# Editing a nanobody against a Methylophaga Rap1a domain protein

The target is a Rap1a immunity protein domain-containing protein from Methylophaga.

Target sequence: MKHYIKTLLLLVLYSAVVVAEDEPDKQCLQISSLTGDYFAQRLEGKTMGEMQQATPPEFMHTEFFKVIDLAINLAFTFPESQTEEQVEQAVYDNCLQHKDH

Starting nanobody, numbered sequentially along the chain: EVQLVESGGGLVQPGGSLRLSCAASGFLIQLNRMSWVRQAPGKGLEWIGRINLLGITTYNPSLKSLVTISRDNSKNTLYLQMNSLRAEDTATYYCATLSFSSAGSGMDYWGQGTTVTVSS

Computed backbone of the complex, before any changes:
């Protein structure tokens, strides 16, 4: 039982492991995964305004809100022809590059 | 240590409803994408859906009308609500942390699963 799950996990993550350098950067992973989730909602027809209004109140006055707002806006900068995985990878790579400078 | 423990499985009649739980320890579920996956006997894995730290859910389109993912951050517990169950929903159900698929894996953890049997 667990062998099949580990096998599927390895197959799904194999390309990610091959692409990844070392430990994932937590900040860049956070922005990229949020952007991917908002991109998925965009493909389902949700608008930027709907996403902004749905932001949980506990985040509205935090520094994390800046990350949320950025992720929403980034989700609308990609062509709808891209996959969620392509969007997430692009955001993550850009974040790493920007952070090093 | 990181652990995920599913519970709430069992025998249920067709048309019934069931809520599965996934108790997490060793990490905070509110900071991670959390997923549900199932495997019917003799079949491959089927992704059910996920929830992110903001509570945004994404579902397998074929299951979207039948399932709801939620969580209780104060109990560090993930839930899967299933309705209108049919024999084809018989499977072992797993919760998992699945990291960003293309950027790197972070630590991926799976529970041991809980078995749901839908039968008269």
């Amino acid at each position: 039982m667990k062998h099949y799950i580990k096998t599927l996990l390895l197959l799904v993550l194999y390309s990610a492991v091959v692409v990844a350098e070392d430990e994932p950067d937590k900040q860049c992973l956070q922005i990229s995964s949020l952007t991917g989730d908002y991109f998925a909602q965009r493909l389902e027809g949700k608008t930027m305004g709907e996403m902004q209004q749905a932001t949980p109140p506990e985040f509205m006055h935090t520094e994390f809100f800046k990350v949320i707002d950025l992720a929403i806006n980034l989700a609308f900068t990609f062509p709808e022809s891209q996959t969620e995985e392509q969007v997430e990878q692009a955001v993550y790579d850009n974040c790493l590059q920007h952070k090093d400078h | 240590e990181v652990q995920l423990v599913e519970s709430g499985g069992g025998l249920v009649q067709p048309g019934g409803s069931l809520r599965l739980s996934c108790a997490a320890s060793g990490f905070l579920i509110q900071l991670n994408r959390m997923s549900w996956v199932r495997q019917a006997p003799g079949k491959g894995l089927e992704w059910i859906g996920r929830i992110n730290l903001l509570g945004i859910t994404t579902y397998n389109p074929s299951l979207k009308s039948l399932v709801t993912i939620s969580r209780d951050n104060s109990k560090n517990t993930l839930y899967l609500q299933m309705n209108s169950l049919r024999a084809e929903d018989t499977a072992t159900y797993y919760c998992a942390t699945l990291s960003f698929s293309s950027a790197g894996s972070g630590m991926d953890y799976w529970g041991q699963g809980t078995t749901v049997t839908v039968s008269s």

All structures and binding effects here are computed predictions, and none comes from an experiment.

## The CDR3 and CDR1 loops

Q: With the starting nanobody as the current lead, what does S105G+D108L in CDR3 do?

A: It is predicted to be deleterious. Binder S105 only grazes target V17 and binder D108 has no stable partner, yet the mutant cannot be placed reliably on the target. Such sparse contacts do not explain the loss.

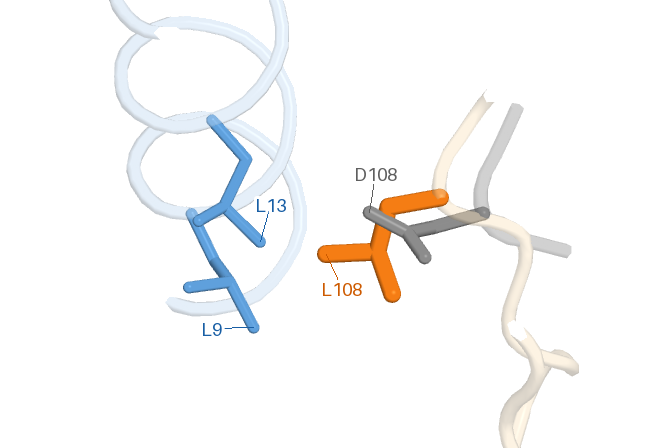
Binder edit D108L, with the old side chain in gray, the new one in orange, and target L9 and L13 in blue. Throughout, dashed lines are the polar contacts of just the one model drawn; the text follows the consensus of the predictions, so the two can differ.

Q: How does Q30R+S102G, spanning CDR1 and CDR3, fare?

A: The mutant is predicted to bind more tightly and becomes the current lead. Binder position 30 has no lasting contact either way. Where S102 rested against target Q89, G102 hydrogen-bonds to it through the backbone, perhaps helped by glycine's flexibility. The binder also shifts and its F100 leaves target E88, so neither edit can take sole credit.

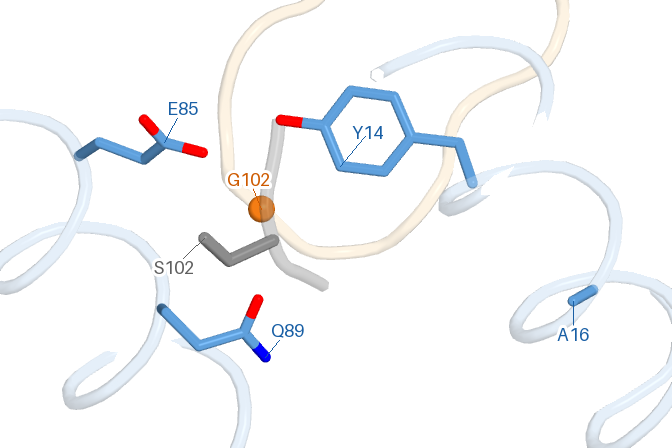
Binder edit S102G with target Y14, A16, E85 and Q89.

Q: What follows from S101A+G106P, both in CDR3?

A: The pair is predicted to be beneficial and is carried forward. Binder A101 retains serine's backbone hydrogen bond to target E88 and adds packing against E84. Binder P106 brushes target D22, where glycine had no regular partner, and may stiffen the loop. The pose moves, returning binder F100 to target E88.

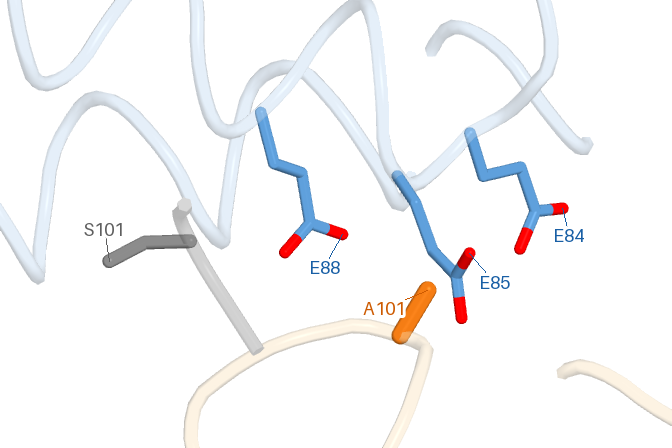
Binder edit S101A with target E84, E85 and E88, the old binder overlaid on the new pose.

## The CDR1 and CDR2 face

Q: What happens with R33D+I56L, in CDR1 and CDR2?

A: Predicted binding is much weaker, and the edits are dropped. In the current lead, R33 forms salt bridges with target D37 and E88, lies against S33 and hydrogen-bonds to its backbone. Binder I56 sits against target Y38 and Q41. The mutant has no dependable pose. An aspartate facing two carboxylates probably repels them, though I56L may contribute.

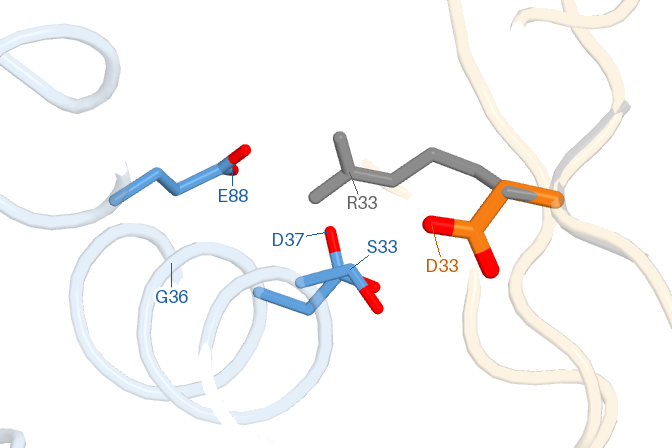
Binder edit R33D, overlaid on the earlier pose, with target S33, G36, D37 and E88.

Q: And R50V+N52W, within CDR2?

A: This is predicted to be strongly deleterious, with no convincing placement of the binder. In the current lead, R50 pairs with target D37 and E84, while N52 packs against D37 and hydrogen-bonds to it. Valine offers no charge and tryptophan is far bulkier than asparagine, so the acidic patch plausibly loses two well-fitted partners.

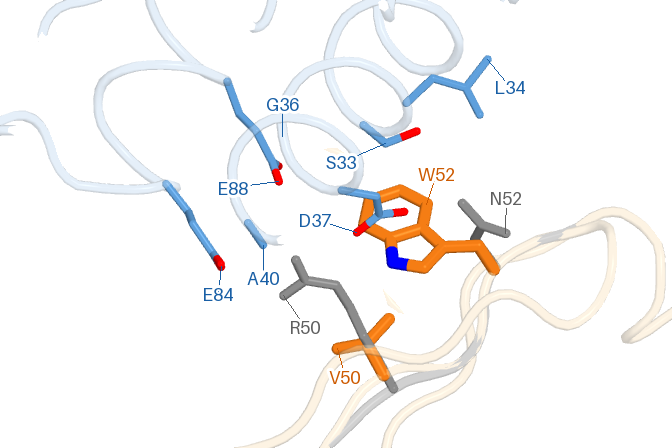
Binder edits R50V+N52W with target S33, L34, D37, A40, E84 and E88.

## Across the three loops

Q: What if R30Q+A101S restores two starting residues?

A: The mutant is predicted to bind more weakly, so R30 and A101 stay. Binder position 30 still lacks a consistent partner. In a shifted pose, S101 keeps the backbone bond to target E88 and adds another hydrogen bond there, but loses alanine's packing against E84. An extra hydrogen bond does not guarantee a gain.

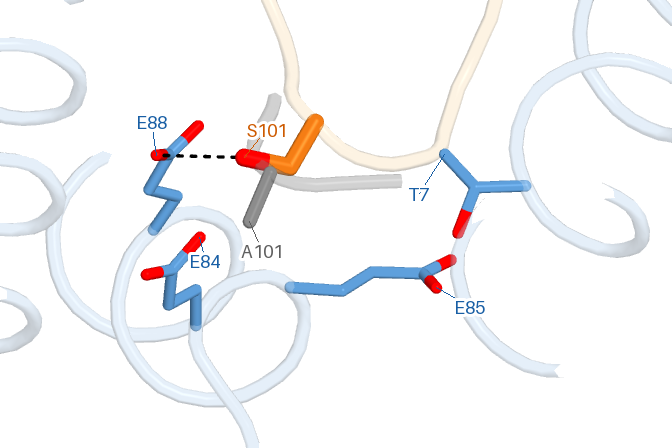
Binder edit A101S with target T7, E84, E85 and E88.

Q: How does L54F+M107V, in CDR2 and CDR3, compare?

A: It is predicted to bind far more weakly, and its pose is uncertain. Binder L54 nestles among target L34, Y38, P56, F59 and I68, while binder M107 leans on target P24. The largely hydrophobic pocket around leucine may not accommodate a rigid phenyl ring, although the shorter valine at 107 could also matter.

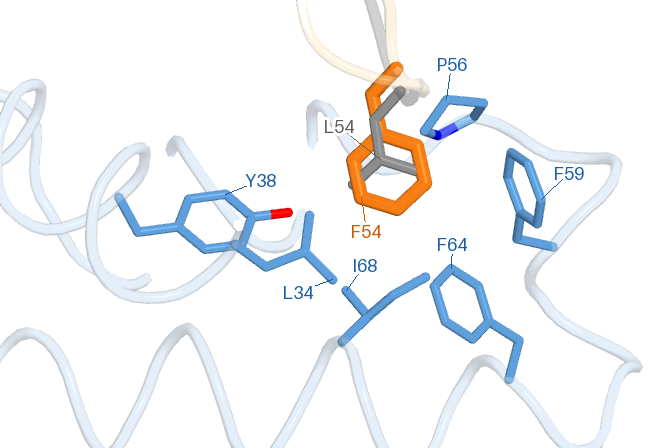
Binder edit L54F with target L34, Y38, P56, F59, F64 and I68.

Q: What does A101S+G102R+M107N do to CDR3?

A: It is predicted to be beneficial, and this mutant becomes the current lead. The contacts do not show why. Backbone bonds from binder 101 and 102 to target E88 and E85 disappear, as does packing against target E84 and P24. After a shift, S101 and R102 merely skim target E85, and N107 skims target E23. Arginine may suit the acidic surroundings, but its effect is not isolated.

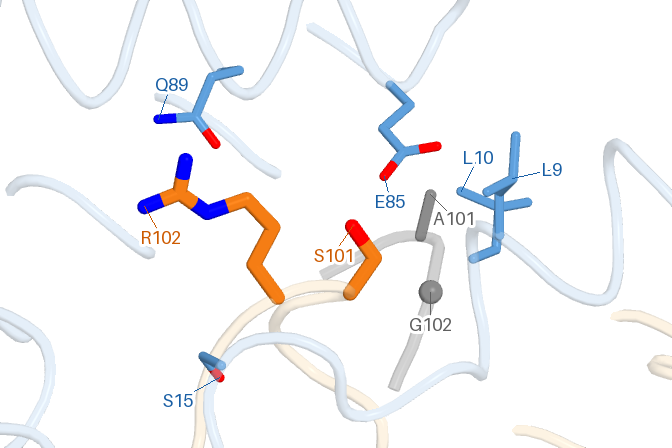
Binder edits A101S+G102R with target L9, L10, S15, E85 and Q89, the old binder overlaid on the new pose.

Q: What comes of R33Y+L98I+S105V, in CDR1 and CDR3?

A: The combination is predicted to be highly deleterious and yields no trustworthy pose. Binder L98 has no persistent contact and S105 hardly reaches target P24, so suspicion falls on R33Y. Tyrosine can donate a hydrogen bond, but it cannot replace arginine's salt bridges to target D37 and E88.

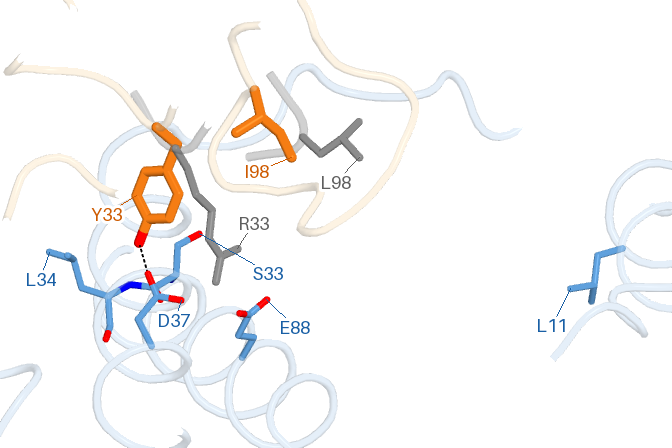
Binder edits R33Y+L98I with target L11, S33, L34, D37 and E88.

Q: Where does L53F+P106G+N107M, in CDR2 and CDR3, leave the design?

A: Binding is predicted to be much weaker. Binder L53 lies against target L34 and F64, whereas F53 meets L34 and F59. Binder position 106 stays unengaged, and 107 loses its faint touch on target E23. As the pose moves, binder L54 loses target Y38, and binder F100 loses target L29 and Y92. The cost may therefore lie partly at unedited positions.

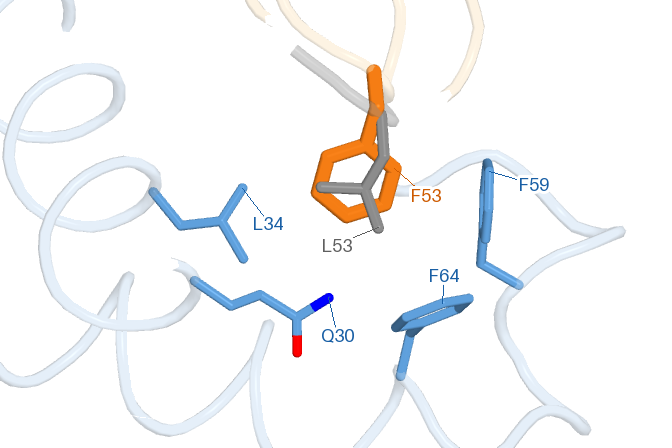
Binder edit L53F with target Q30, L34, F59 and F64.

## CDR3 and the flank of CDR2

Q: What is the effect of S101A+G104Y in CDR3?

A: The mutant is predicted to bind more tightly and takes over as the current lead. The binder repositions, and A101 packs against target E84 and E85 with a backbone hydrogen bond to E88, where serine only grazed E85. Binder Y104 gives up glycine's backbone bond to target S15 and finds no stable replacement. The contacts point toward alanine, but tyrosine could act through loop shape.

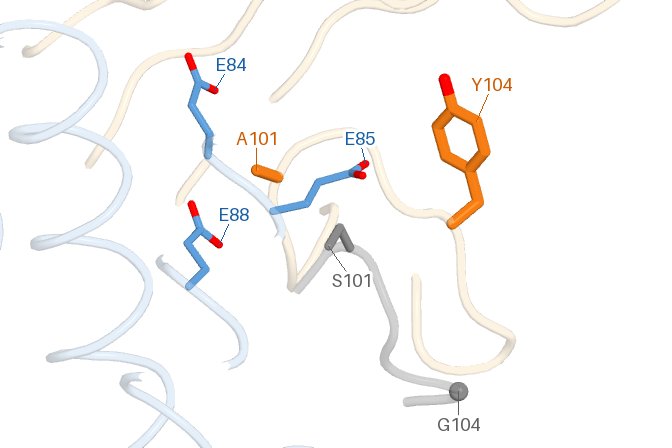
Binder edits S101A+G104Y with target E84, E85 and E88, the old binder overlaid on the new pose.

Q: How about I56T+N107M, in CDR2 and CDR3?

A: It is predicted to be strongly deleterious. Binder I56 covers target Y38 and Q41, but the smaller, more polar threonine scarcely reaches Q41. Binder M107 keeps asparagine's contact with target P24 and loses E23. Elsewhere, binder L53 trades target F64 for Q30, binder L54 loses target Y38, and the salt bridge from framework K64 to target E44 breaks. New packing of binder F100 against target E88 and Q89 apparently cannot compensate.

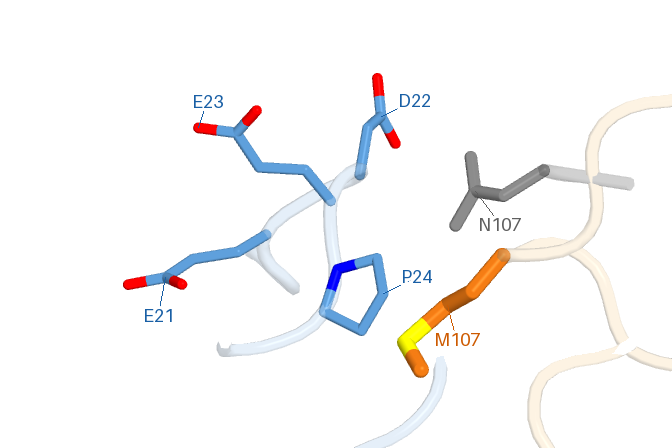
Binder edit N107M with target E21, D22, E23 and P24.

Q: What does I56L+F100R+A101I bring to the same two loops?

A: Far weaker binding is predicted. Binder L56 keeps target Y38 and Q41 and adds D37, and in the shifted pose binder T57 gains a backbone bond to Q41. However, R100 only brushes target L29 and Y92, against which phenylalanine packed. Binder I101 rests on target E88 but loses alanine's backbone bond and its packing against E84 and E85. Charge at a hydrophobic surface and bulk in a close-fitting spot are both plausible causes.

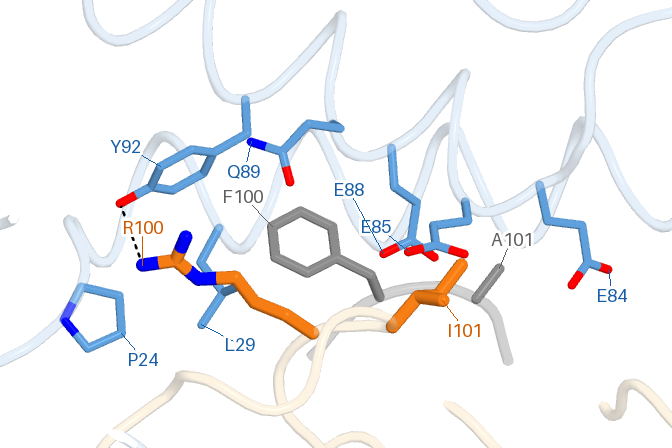
Binder edits F100R+A101I with target L29, E84, E85, E88 and Y92.

Q: And T58S+R102S+N107M, again in CDR2 and CDR3?

A: This mutant is predicted to bind more weakly. Binder R102 forms a salt bridge with target E84 in the current lead, and serine replaces it with a hydrogen bond to E85. Binder S58 loses a slight touch on target D37 while still skimming A40 and E84. Binder M107 packs against target E23 and P24 as asparagine does, leaving the lost charge as the likeliest explanation.

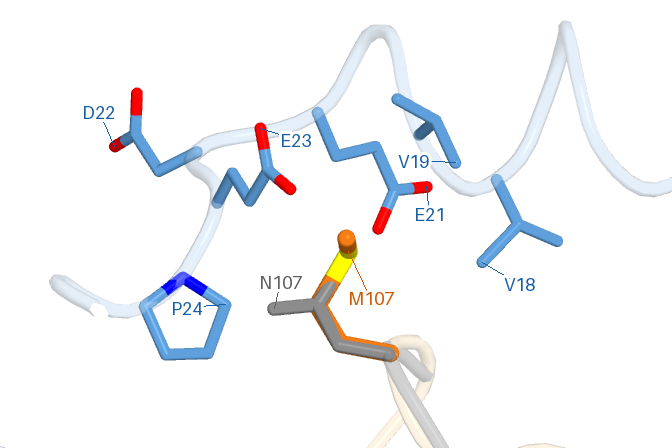
Binder edit N107M with target V18, V19, E21, D22, E23 and P24, the old binder overlaid on the new pose.

## Around the target's acidic patch

Q: How does I56L+A101D, in CDR2 and CDR3, turn out?

A: It is predicted to be severely deleterious. Binder L56 holds target Y38 but lets go of Q41. Where alanine fitted against the target's glutamates and made a backbone bond to E88, D101 puts a negative charge beside E84 and E88. Repulsion is a reasonable inference, though I56L is never tested alone.

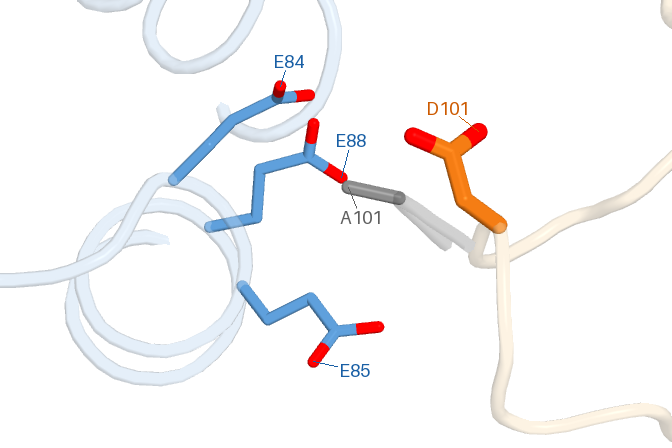
Binder edit A101D with target E84, E85 and E88.

Q: What results from R33K+R50L, in CDR1 and CDR2?

A: The mutant is predicted to bind much more weakly. Binder K33 preserves the salt bridges to target D37 and E88 and hydrogen-bonds to S33, though without arginine's packing there. Binder L50 loses the bridges to target D37 and E84, making only glancing contact with D37, and the pose changes. This suggests that a positive charge at 33 cannot cover for losing the one at 50.

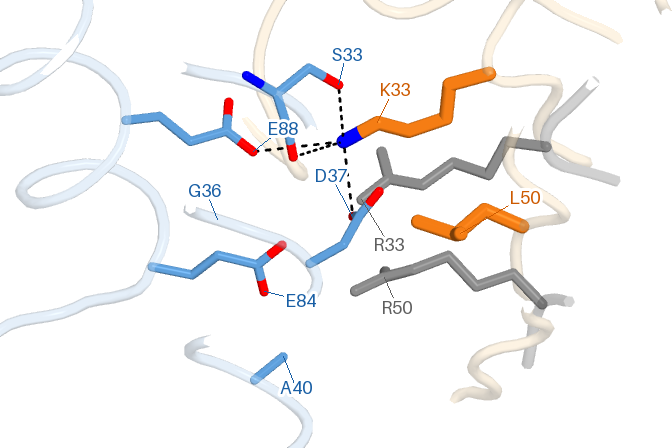
Binder edits R33K+R50L with target S33, G36, D37, A40, E84 and E88.

Q: What about R50K+S99L+A103H, in CDR2 and CDR3?

A: It is predicted to be deleterious, and the current lead stands. Binder K50 keeps the bridges to target D37 and E84 and adds E88. Binder L99 retains serine's contact with target L29 and adds P24, while H103, like alanine, just grazes target E85. These richer contacts leave the decline unexplained.

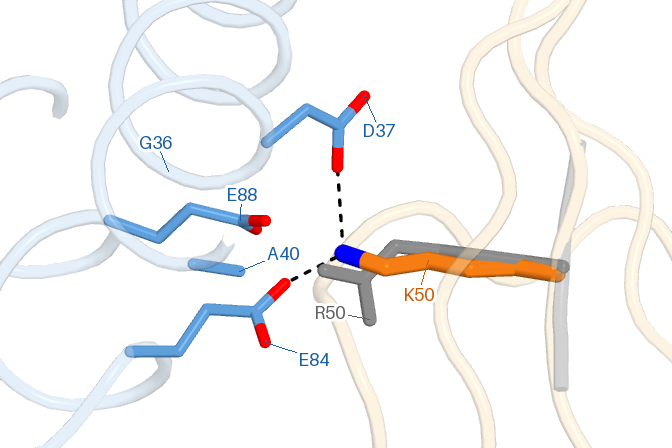
Binder edit R50K with target G36, D37, A40, E84 and E88.

## The whole interface

The best design carries Q30R+S101A+S102R+G104Y+G106P+M107N relative to the start. It is predicted to bind far more tightly than the starting nanobody, and its interface is modelled with confidence.

Final sequence: EVQLVESGGGLVQPGGSLRLSCAASGFLIRLNRMSWVRQAPGKGLEWIGRINLLGITTYNPSLKSLVTISRDNSKNTLYLQMNSLRAEDTATYYCATLSFARAYSPNDYWGQGTTVTVSS

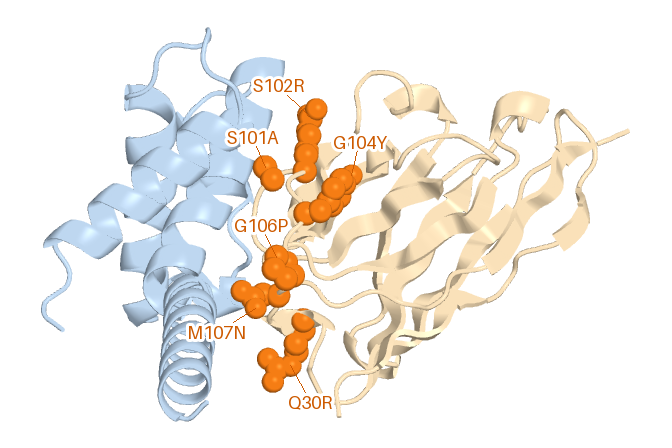
The final complex, with the target in pale blue, the binder in pale orange, and side chains that differ from the start as orange spheres.

The predictions favor positive charge facing target D37, E84 and E88. Binder R33 and R50 supply it, supported by the hydrogen bond from N52 to target D37 and the salt bridge from R102 to target E84. Framework K64 pairs separately with target E44.

They also favor aliphatic side chains in CDR2: binder L53 against target F64, L54 in the pocket of target L34, Y38, P56, F59 and I68, and I56 across target Y38 and Q41. In CDR3, the preferred arrangement has aromatic F100 against target L29 and Y92, with small A101 close enough for its backbone to bond to target E88. Serine at 101 appears in both a predicted gain and a predicted loss, so that preference may depend on its neighbors. Binder S99 adds packing on target L29, and N107 on target E23 and P24.

Because every mutant combines edits, the warnings are inferences. The predictions argue against removing the positive charge at binder 33, 50 or 102, placing large aromatic rings at 52 to 54, replacing I56 with threonine or leucine, putting arginine at 100, or giving 101 a bulky or acidic side chain.